# Mutating a nanobody against a Roadblock/LC7 protein

Our target is a Roadblock/LC7 family protein from Natrinema, possibly just one domain of it: MAAVQPLAEAFYTHITEFYPDARVFITPSGEIVMDYQGNASSGDALTREYNNIATEYAELIETEGAEPTTLIISPANVKVYVVESALRAYVNDEIDEQAFLETIEVKTSEQRDPAAGE

Our starting nanobody is: QVQLVESGGGLVQAGGSLRLSCAASGNIFTPYTMGWYRQTPGSQRELVATIEIFLFGKAGNTNYVDSVKGRFTISGDNAKNTVYLQMSSLKPEDTAVYYCNLVRYDFFDESEYNYWGQGTQVTVSS

Here is the predicted structure of the unmutated complex.
Amino acid sequence: MAAVQPLAEAFYTHITEFYPDARVFITPSGEIVMDYQGNASSGDALTREYNNIATEYAELIETEGAEPTTLIISPANVKVYVVESALRAYVNDEIDEQAFLETIEVKTSEQRDPAAGE
Amino acid sequence: QVQLVESGGGLVQAGGSLRLSCAASGNIFTPYTMGWYRQTPGSQRELVATIEIFLFGKAGNTNYVDSVKGRFTISGDNAKNTVYLQMSSLKPEDTAVYYCNLVRYDFFDESEYNYWGQGTQVTVSS
């Protein structure tokens, strides 16, 4: 498996131009996490915010020639999942932007193990 | 397994300064929190200072017990997996064994893994 660290570093460098206090790390499973205080609190503004971040990350994968890797965008108590399989499909032109954005899943961090999910 | 090695303790006059270091080795992943606790005989360990460590970003949030605010500074060197406690304006009541602590969190379920050093003695004479 190619190292995730170069993509995480490129993402950190890019995203901190917009979110200077963002912190980035890599989970033991190899996902990239963006931990930050978001500008939006809820609703459509929050959705636009993480949709923009997801799209910019996908473009970064293309520009860097990197292997797609799941990104977790974490504003406050929210975890927003941009999964590897959807990123791969979008970067390879197998799905369009609307279909890609519809794959994004949002979970609150106060959920401890939602067996049923949503 | 994680191992923590403290250094920098010793004897110092009141008003003086010391710098404690704690180097972490082993299987460590970000994010984690490192910190310093202190203990006198017959008492519980007391939090002194903590710092959050991430792979990228400036040193994370720091916390201090009120009695050391303005006198002690915690900082980290991510490349060396090392944290430092700069202690200034030392008082006899700062005399204690200082323990390094590392807490690693699972981001998803908030489980924690706790590690402790052996302790280093700080003695402040009047």

The site to keep in mind centers on the target's strands, including R23 to T27, V33, D35, I72, S74 and K79. Nearby are the helix carrying Q5 to Y12 and the loop residues M1 and P28.

All the structures and binding outcomes here are computed, and none comes from an experiment. Every mutation is in the binder, numbered sequentially rather than by an antibody scheme. We compare each mutant with the baseline, the best design so far. At the outset that is the starting nanobody, which the model cannot place on the target with confidence.

## F54S, G57F and F107S

The modeled complex suggests that F54S and G57F in CDR2, with F107S in CDR3, loosen binding. Two aromatic rings give way to small polar groups, and a flexible glycine gains a ring. Neither design has a reliable pose, so we have no contacts to explain the loss.

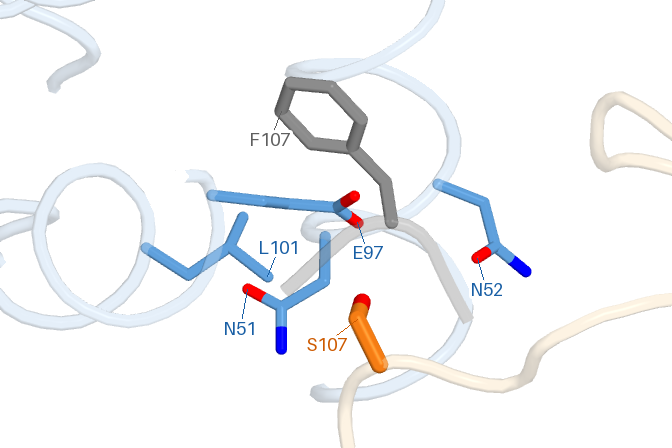
F107S near target N51, N52, E97 and L101, with the old binder laid onto the new pose, the old side chain gray, the new one orange and target residues blue. Dashes in these pictures mark polar contacts in a single prediction; the text goes by what most predictions agree on, which may be fewer bonds.

## T30R, P31E and F108Y

Predicted affinity decreases following T30R and P31E in CDR1 and F108Y in CDR3. We have added two charges and a hydroxyl, but with the placement still uncertain, we cannot say which matters.

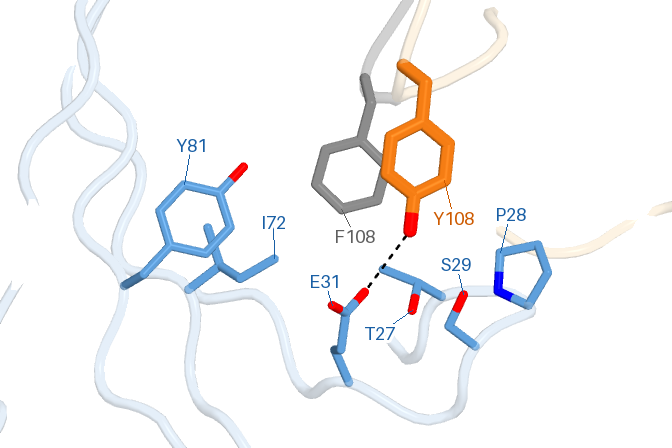
F108Y beside target T27, P28, E31, I72 and Y81.

## F107Y

The F107Y mutant's affinity is estimated to be lower than the baseline's. The only addition is a hydroxyl. Perhaps this position prefers a purely nonpolar ring, though there is no dependable pose to check that against.

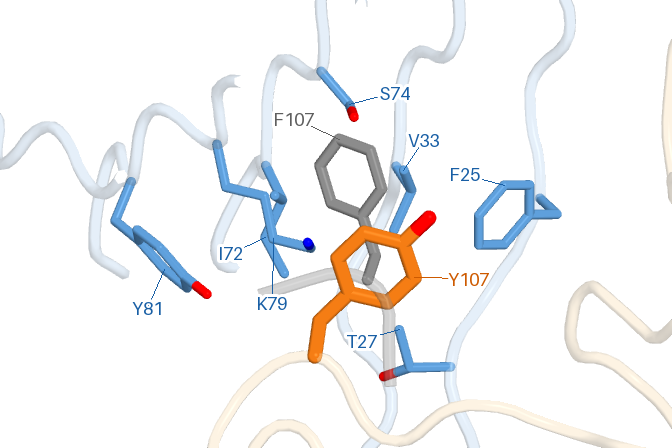
F107Y among target F25, V33, I72, S74 and K79, with the old binder overlaid on the new pose.

## F54L

The model suggests that F54L loosens binding. Leucine keeps this CDR2 position hydrophobic, so the ring's size or shape may count, but the pose remains unresolved.

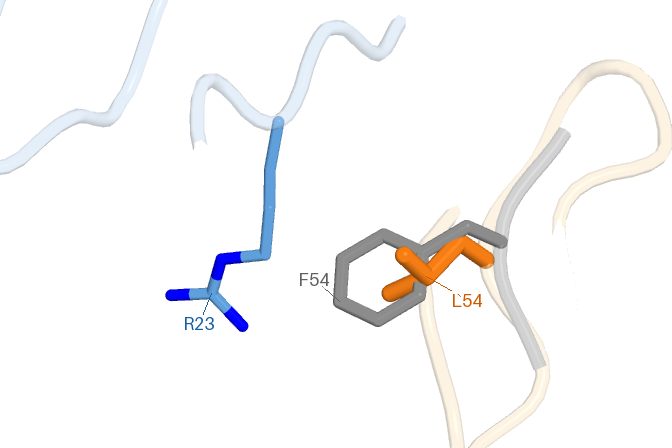
F54L near target R23, with the old binder overlaid on the new pose.

## T30L, L55I and F107W

With T30L, L55I and F107W, computed affinity decreases. CDR1 becomes greasier, a branch point moves in CDR2, and a CDR3 ring grows. The extra hydrophobic bulk brings no clear docking position.

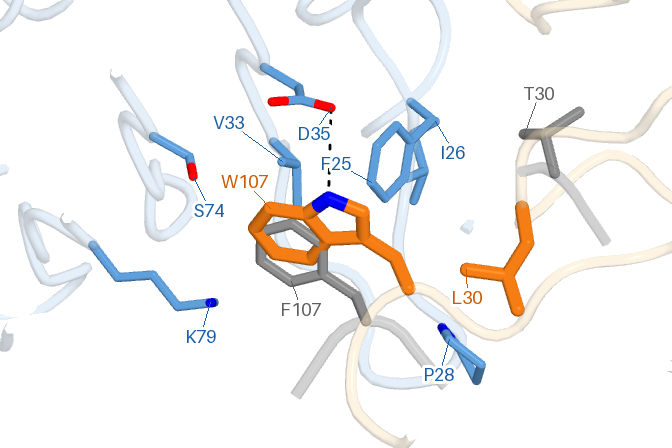
F107W and T30L with target F25, I26, P28, V33 and K79.

## F54T and F107L

For F54T with F107L, we again estimate affinity below the baseline's. Both aromatic rings become smaller, branched side chains, and the binder still has no settled placement.

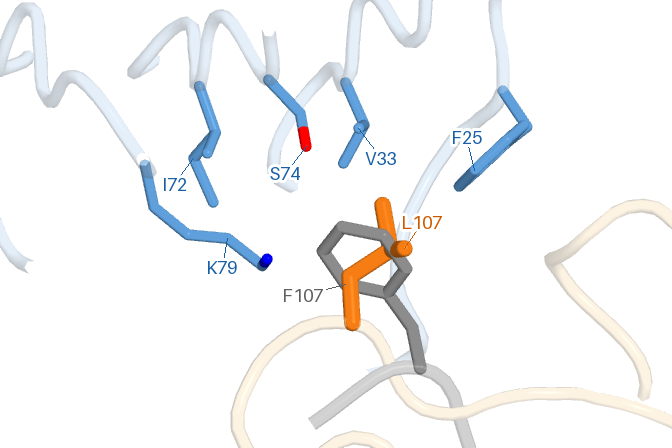
F107L near target F25, V33, I72, S74 and K79.

## F54E, F107V and E110D

Modeling suggests that F54E, F107V and E110D weaken binding. The same two rings are lost, this time to an acid and a valine, and an acidic CDR3 side chain shortens. No trustworthy contacts separate these effects.

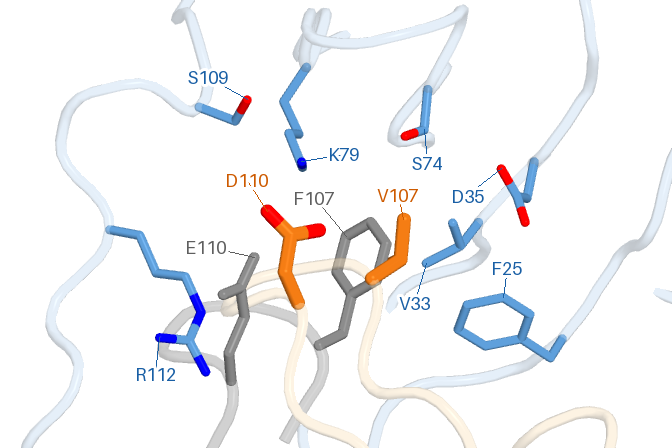
F107V and E110D with target F25, V33, K79, S109 and R112.

## P31L, E52Q and F54Y

Expected affinity falls after P31L, E52Q and F54Y. Here CDR1 loses proline's backbone constraint, while CDR2 loses a charge and gains a hydroxyl. The pose stays in doubt, and so does the cause.

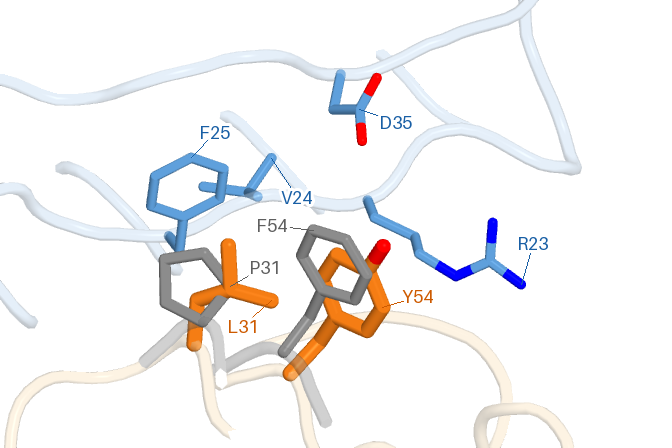
F54Y and P31L beside target R23, V24, F25 and D35.

## F54M and F107H

The F54M and F107H mutant is predicted to have lower affinity than the baseline. Methionine offers a flexible nonpolar chain and histidine a smaller, polar ring, but the pair yields no credible pose.

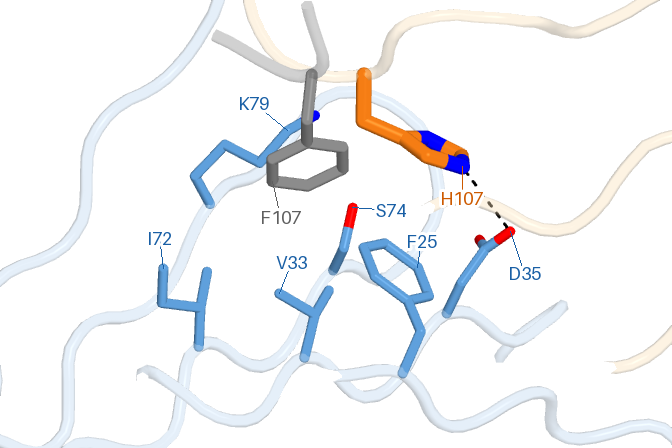
F107H among target F25, V33, D35, I72 and K79.

## E52D and F54T

The modeled complex points to looser binding with E52D and F54T. Both CDR2 side chains shrink, and the docking remains uncertain. Notice that every mutant replacing F54 so far has lost ground, although only F54L tests that position alone.

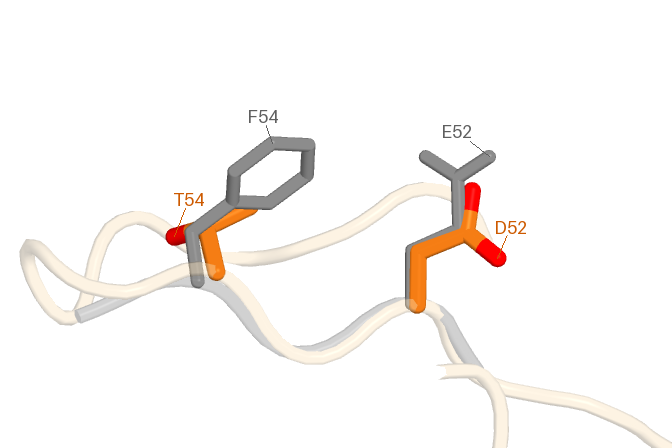
F54T and E52D, with the old binder overlaid on the new pose and no target residue close enough to draw.

## P31I, G57H and F107V

Following P31I, G57H and F107V, predicted affinity drops. Replacing a proline and a glycine could reshape CDR1 and CDR2, while CDR3 loses a ring. Without a firm pose, we can go no further.

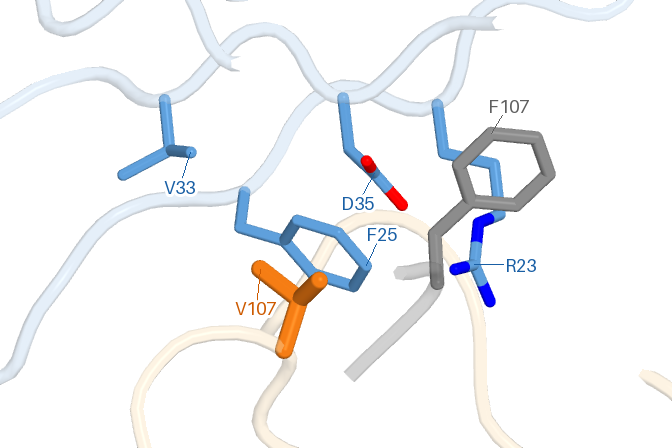
F107V near target R23, F25, V33 and D35, with the old binder overlaid on the new pose.

## G57E

The G57E mutant's estimated affinity is close to the baseline's. This CDR2 position seems to tolerate an acid, but the binder is no more securely placed. We keep the starting sequence, with none of the mutations so far.

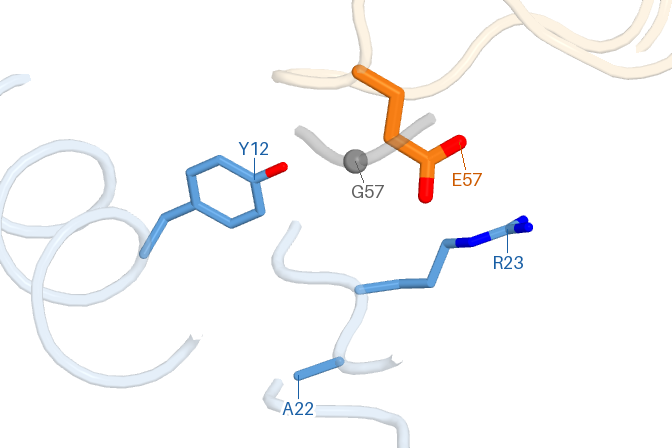
G57E near target Y12, A22 and R23.

## F29Y

The modeled complex suggests that F29Y tightens binding greatly. We now have a confident pose, in which this CDR1 tyrosine lies against target F25, T27 and P28.

This is a single mutation, so the credit goes to one hydroxyl. Tyrosine keeps a flat face for packing and adds a polar tip, which plausibly suits a patch mixing threonine with nonpolar residues. We see no hydrogen bond from it to the target, however, so the contacts do not fully explain such a large gain. F29Y becomes the baseline.

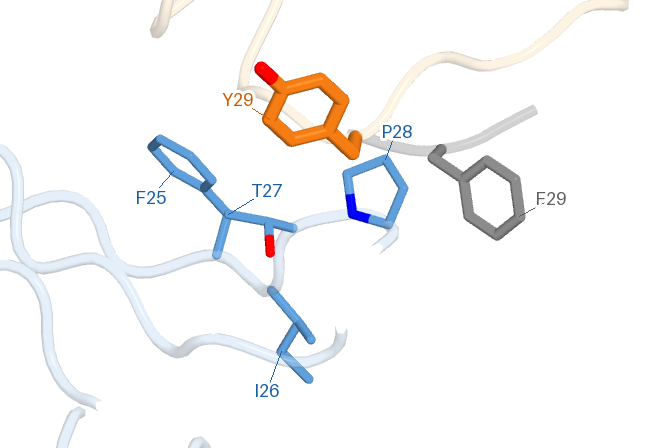
F29Y against target F25, I26, T27 and P28.

## L55H and Y105W

With L55H and Y105W added, predicted affinity increases sharply. In CDR2, histidine rests on target F25, just as leucine did. In CDR3, the old tyrosine has no steady partner on the target, whereas tryptophan reaches target D35.

The larger ring may bridge a gap, and histidine may suit an aromatic neighbor. Since the mutations arrive together, we cannot credit either alone. Both join the baseline.

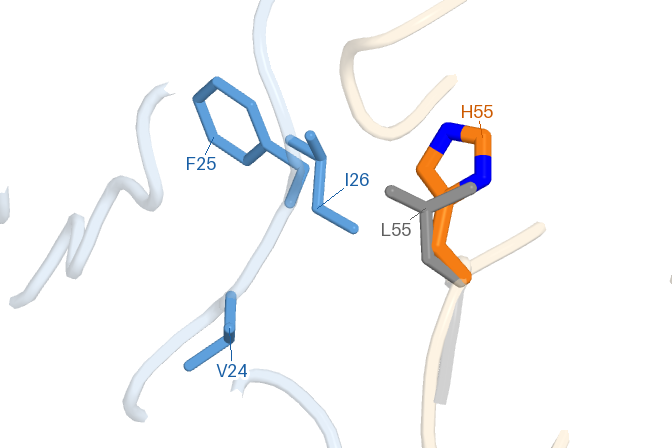
L55H beside target V24, F25 and I26.

## T30S, P31R and F107E

The mutant with T30S, P31R and F107E has a lower estimated affinity than this baseline. In CDR1, position 30 leaves target F25, meets target P28, and forms a backbone-to-backbone hydrogen bond with target I26. Position 31 keeps target F25 but loses target R23.

Now look at CDR3. Binder F107 nestles among target F25, V33, I72, S74 and K79, while glutamate retains only F25. A charged group is probably a poor substitute on this largely nonpolar patch, even with a lysine nearby. The pose also shifts, moving binder Y29 from its previous partners to target M1, A2 and Q5. Any of the three mutations could contribute, and we keep none.

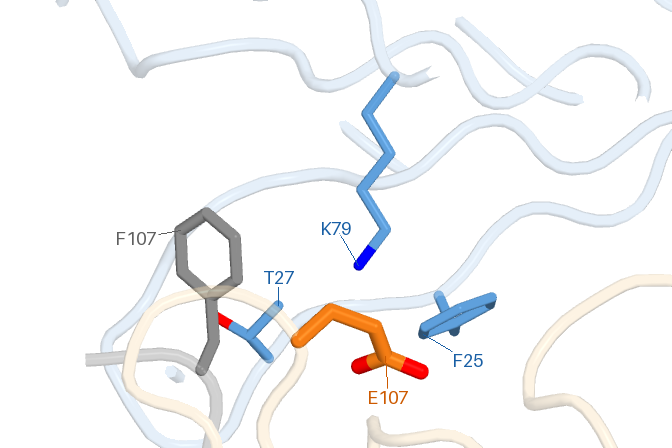
F107E near target F25, T27 and K79, with the old binder overlaid on the new pose.

## T30S, P31Q and R104E

The model suggests that T30S, P31Q and R104E tighten binding. Where threonine touches target F25, serine sits against target M1 and I26. It pairs backbone to backbone with I26 and makes a further hydrogen bond to that residue's backbone. A small polar residue plausibly lets CDR1 approach the strand's edge.

Glutamine at 31 keeps proline's contact with target F25 but gives up target R23. Position 104 in CDR3 has no lasting target contact before or after its charge reverses.

The neighbors adjust too. Binder N27 gains target P28, and binder H55 trades target F25 for M1 and a backbone hydrogen bond to Q5. Binder Y29 loses target I26, and binder F54 loses target R23.

T30S also appears in the previous mutant, so it does not guarantee a gain. We carry all three mutations forward as a set.

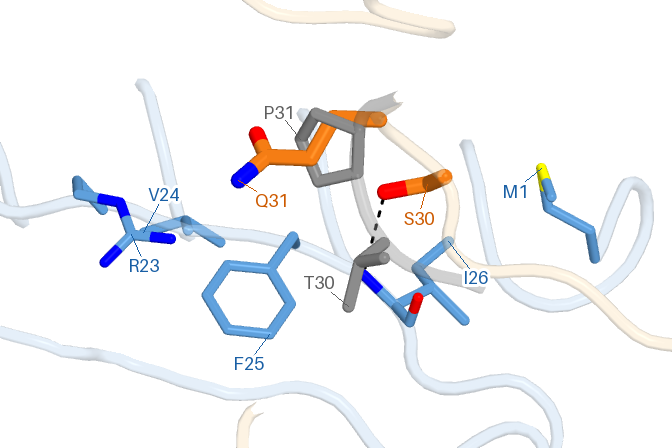
T30S and P31Q along target M1 and R23 to I26, with the old binder overlaid on the new pose.

## I28K and F107L

After I28K and F107L, computed affinity decreases steeply, and the model can no longer place the binder reliably. In the baseline, CDR1's I28 only grazes target M1, I26, T27 and P28, while F107 spans target F25, V33, D35, I72, S74 and K79.

Leucine may be too small to cover that surface, or lysine may disturb CDR1. We cannot separate the two, and the baseline stands.

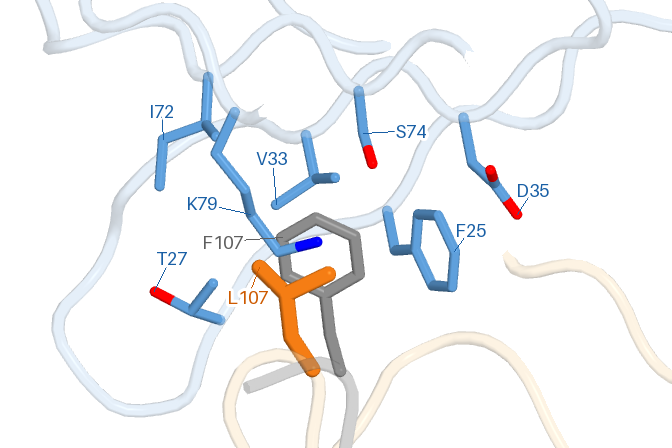
F107L among target F25, V33, D35, I72, S74 and K79.

## The resulting design

The best design overall carries F29Y, T30S, P31Q, L55H, R104E and Y105W. It has a confidently modeled interface and is predicted to bind far better than the start.

Its sequence is: QVQLVESGGGLVQAGGSLRLSCAASGNIYSQYTMGWYRQTPGSQRELVATIEIFHFGKAGNTNYVDSVKGRFTISGDNAKNTVYLQMSSLKPEDTAVYYCNLVEWDFFDESEYNYWGQGTQVTVSS

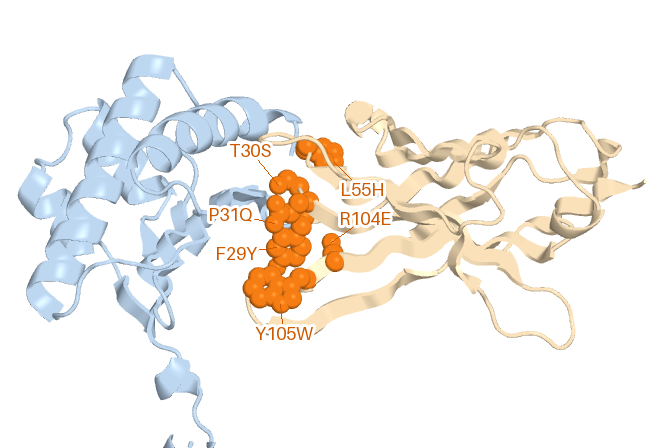
The whole final complex, with the target pale blue, the binder pale orange and the side chains that differ from the start as orange spheres.

## What this target wants

So what do the predictions favor? They favor aromatic rings gathered around target F25. In CDR1, that means tyrosine at 29, reaching across to target T27 and P28. It also means small, polar S30 bonding to the backbone of target I26, flanked by N27 and Q31, though these positions are never tested singly.

In CDR2, binder F56 lies between the target's helix, at Q5, A8, E9 and Y12, and its strand, at V24 to I26. We never mutate it, so the case for a large nonpolar ring rests on contacts alone. Beside it, H55 supplies packing and a hydrogen bond. In CDR3, F107 covers the target's sheet and F108 rests on target T27 and I72. W105 comes with a large predicted gain but is not among the final contacts.

The predictions argue against replacing binder F107, since every mutant that does so fares worse, whether the substitute is smaller, larger, polar or charged. The same holds for binder F54, without a structural explanation. Most of those mutants carry other changes, so treat both as cautions, along with lysine at 28. The favored design keeps its phenylalanines on the target's nonpolar surfaces and puts polar groups where they can meet its backbone.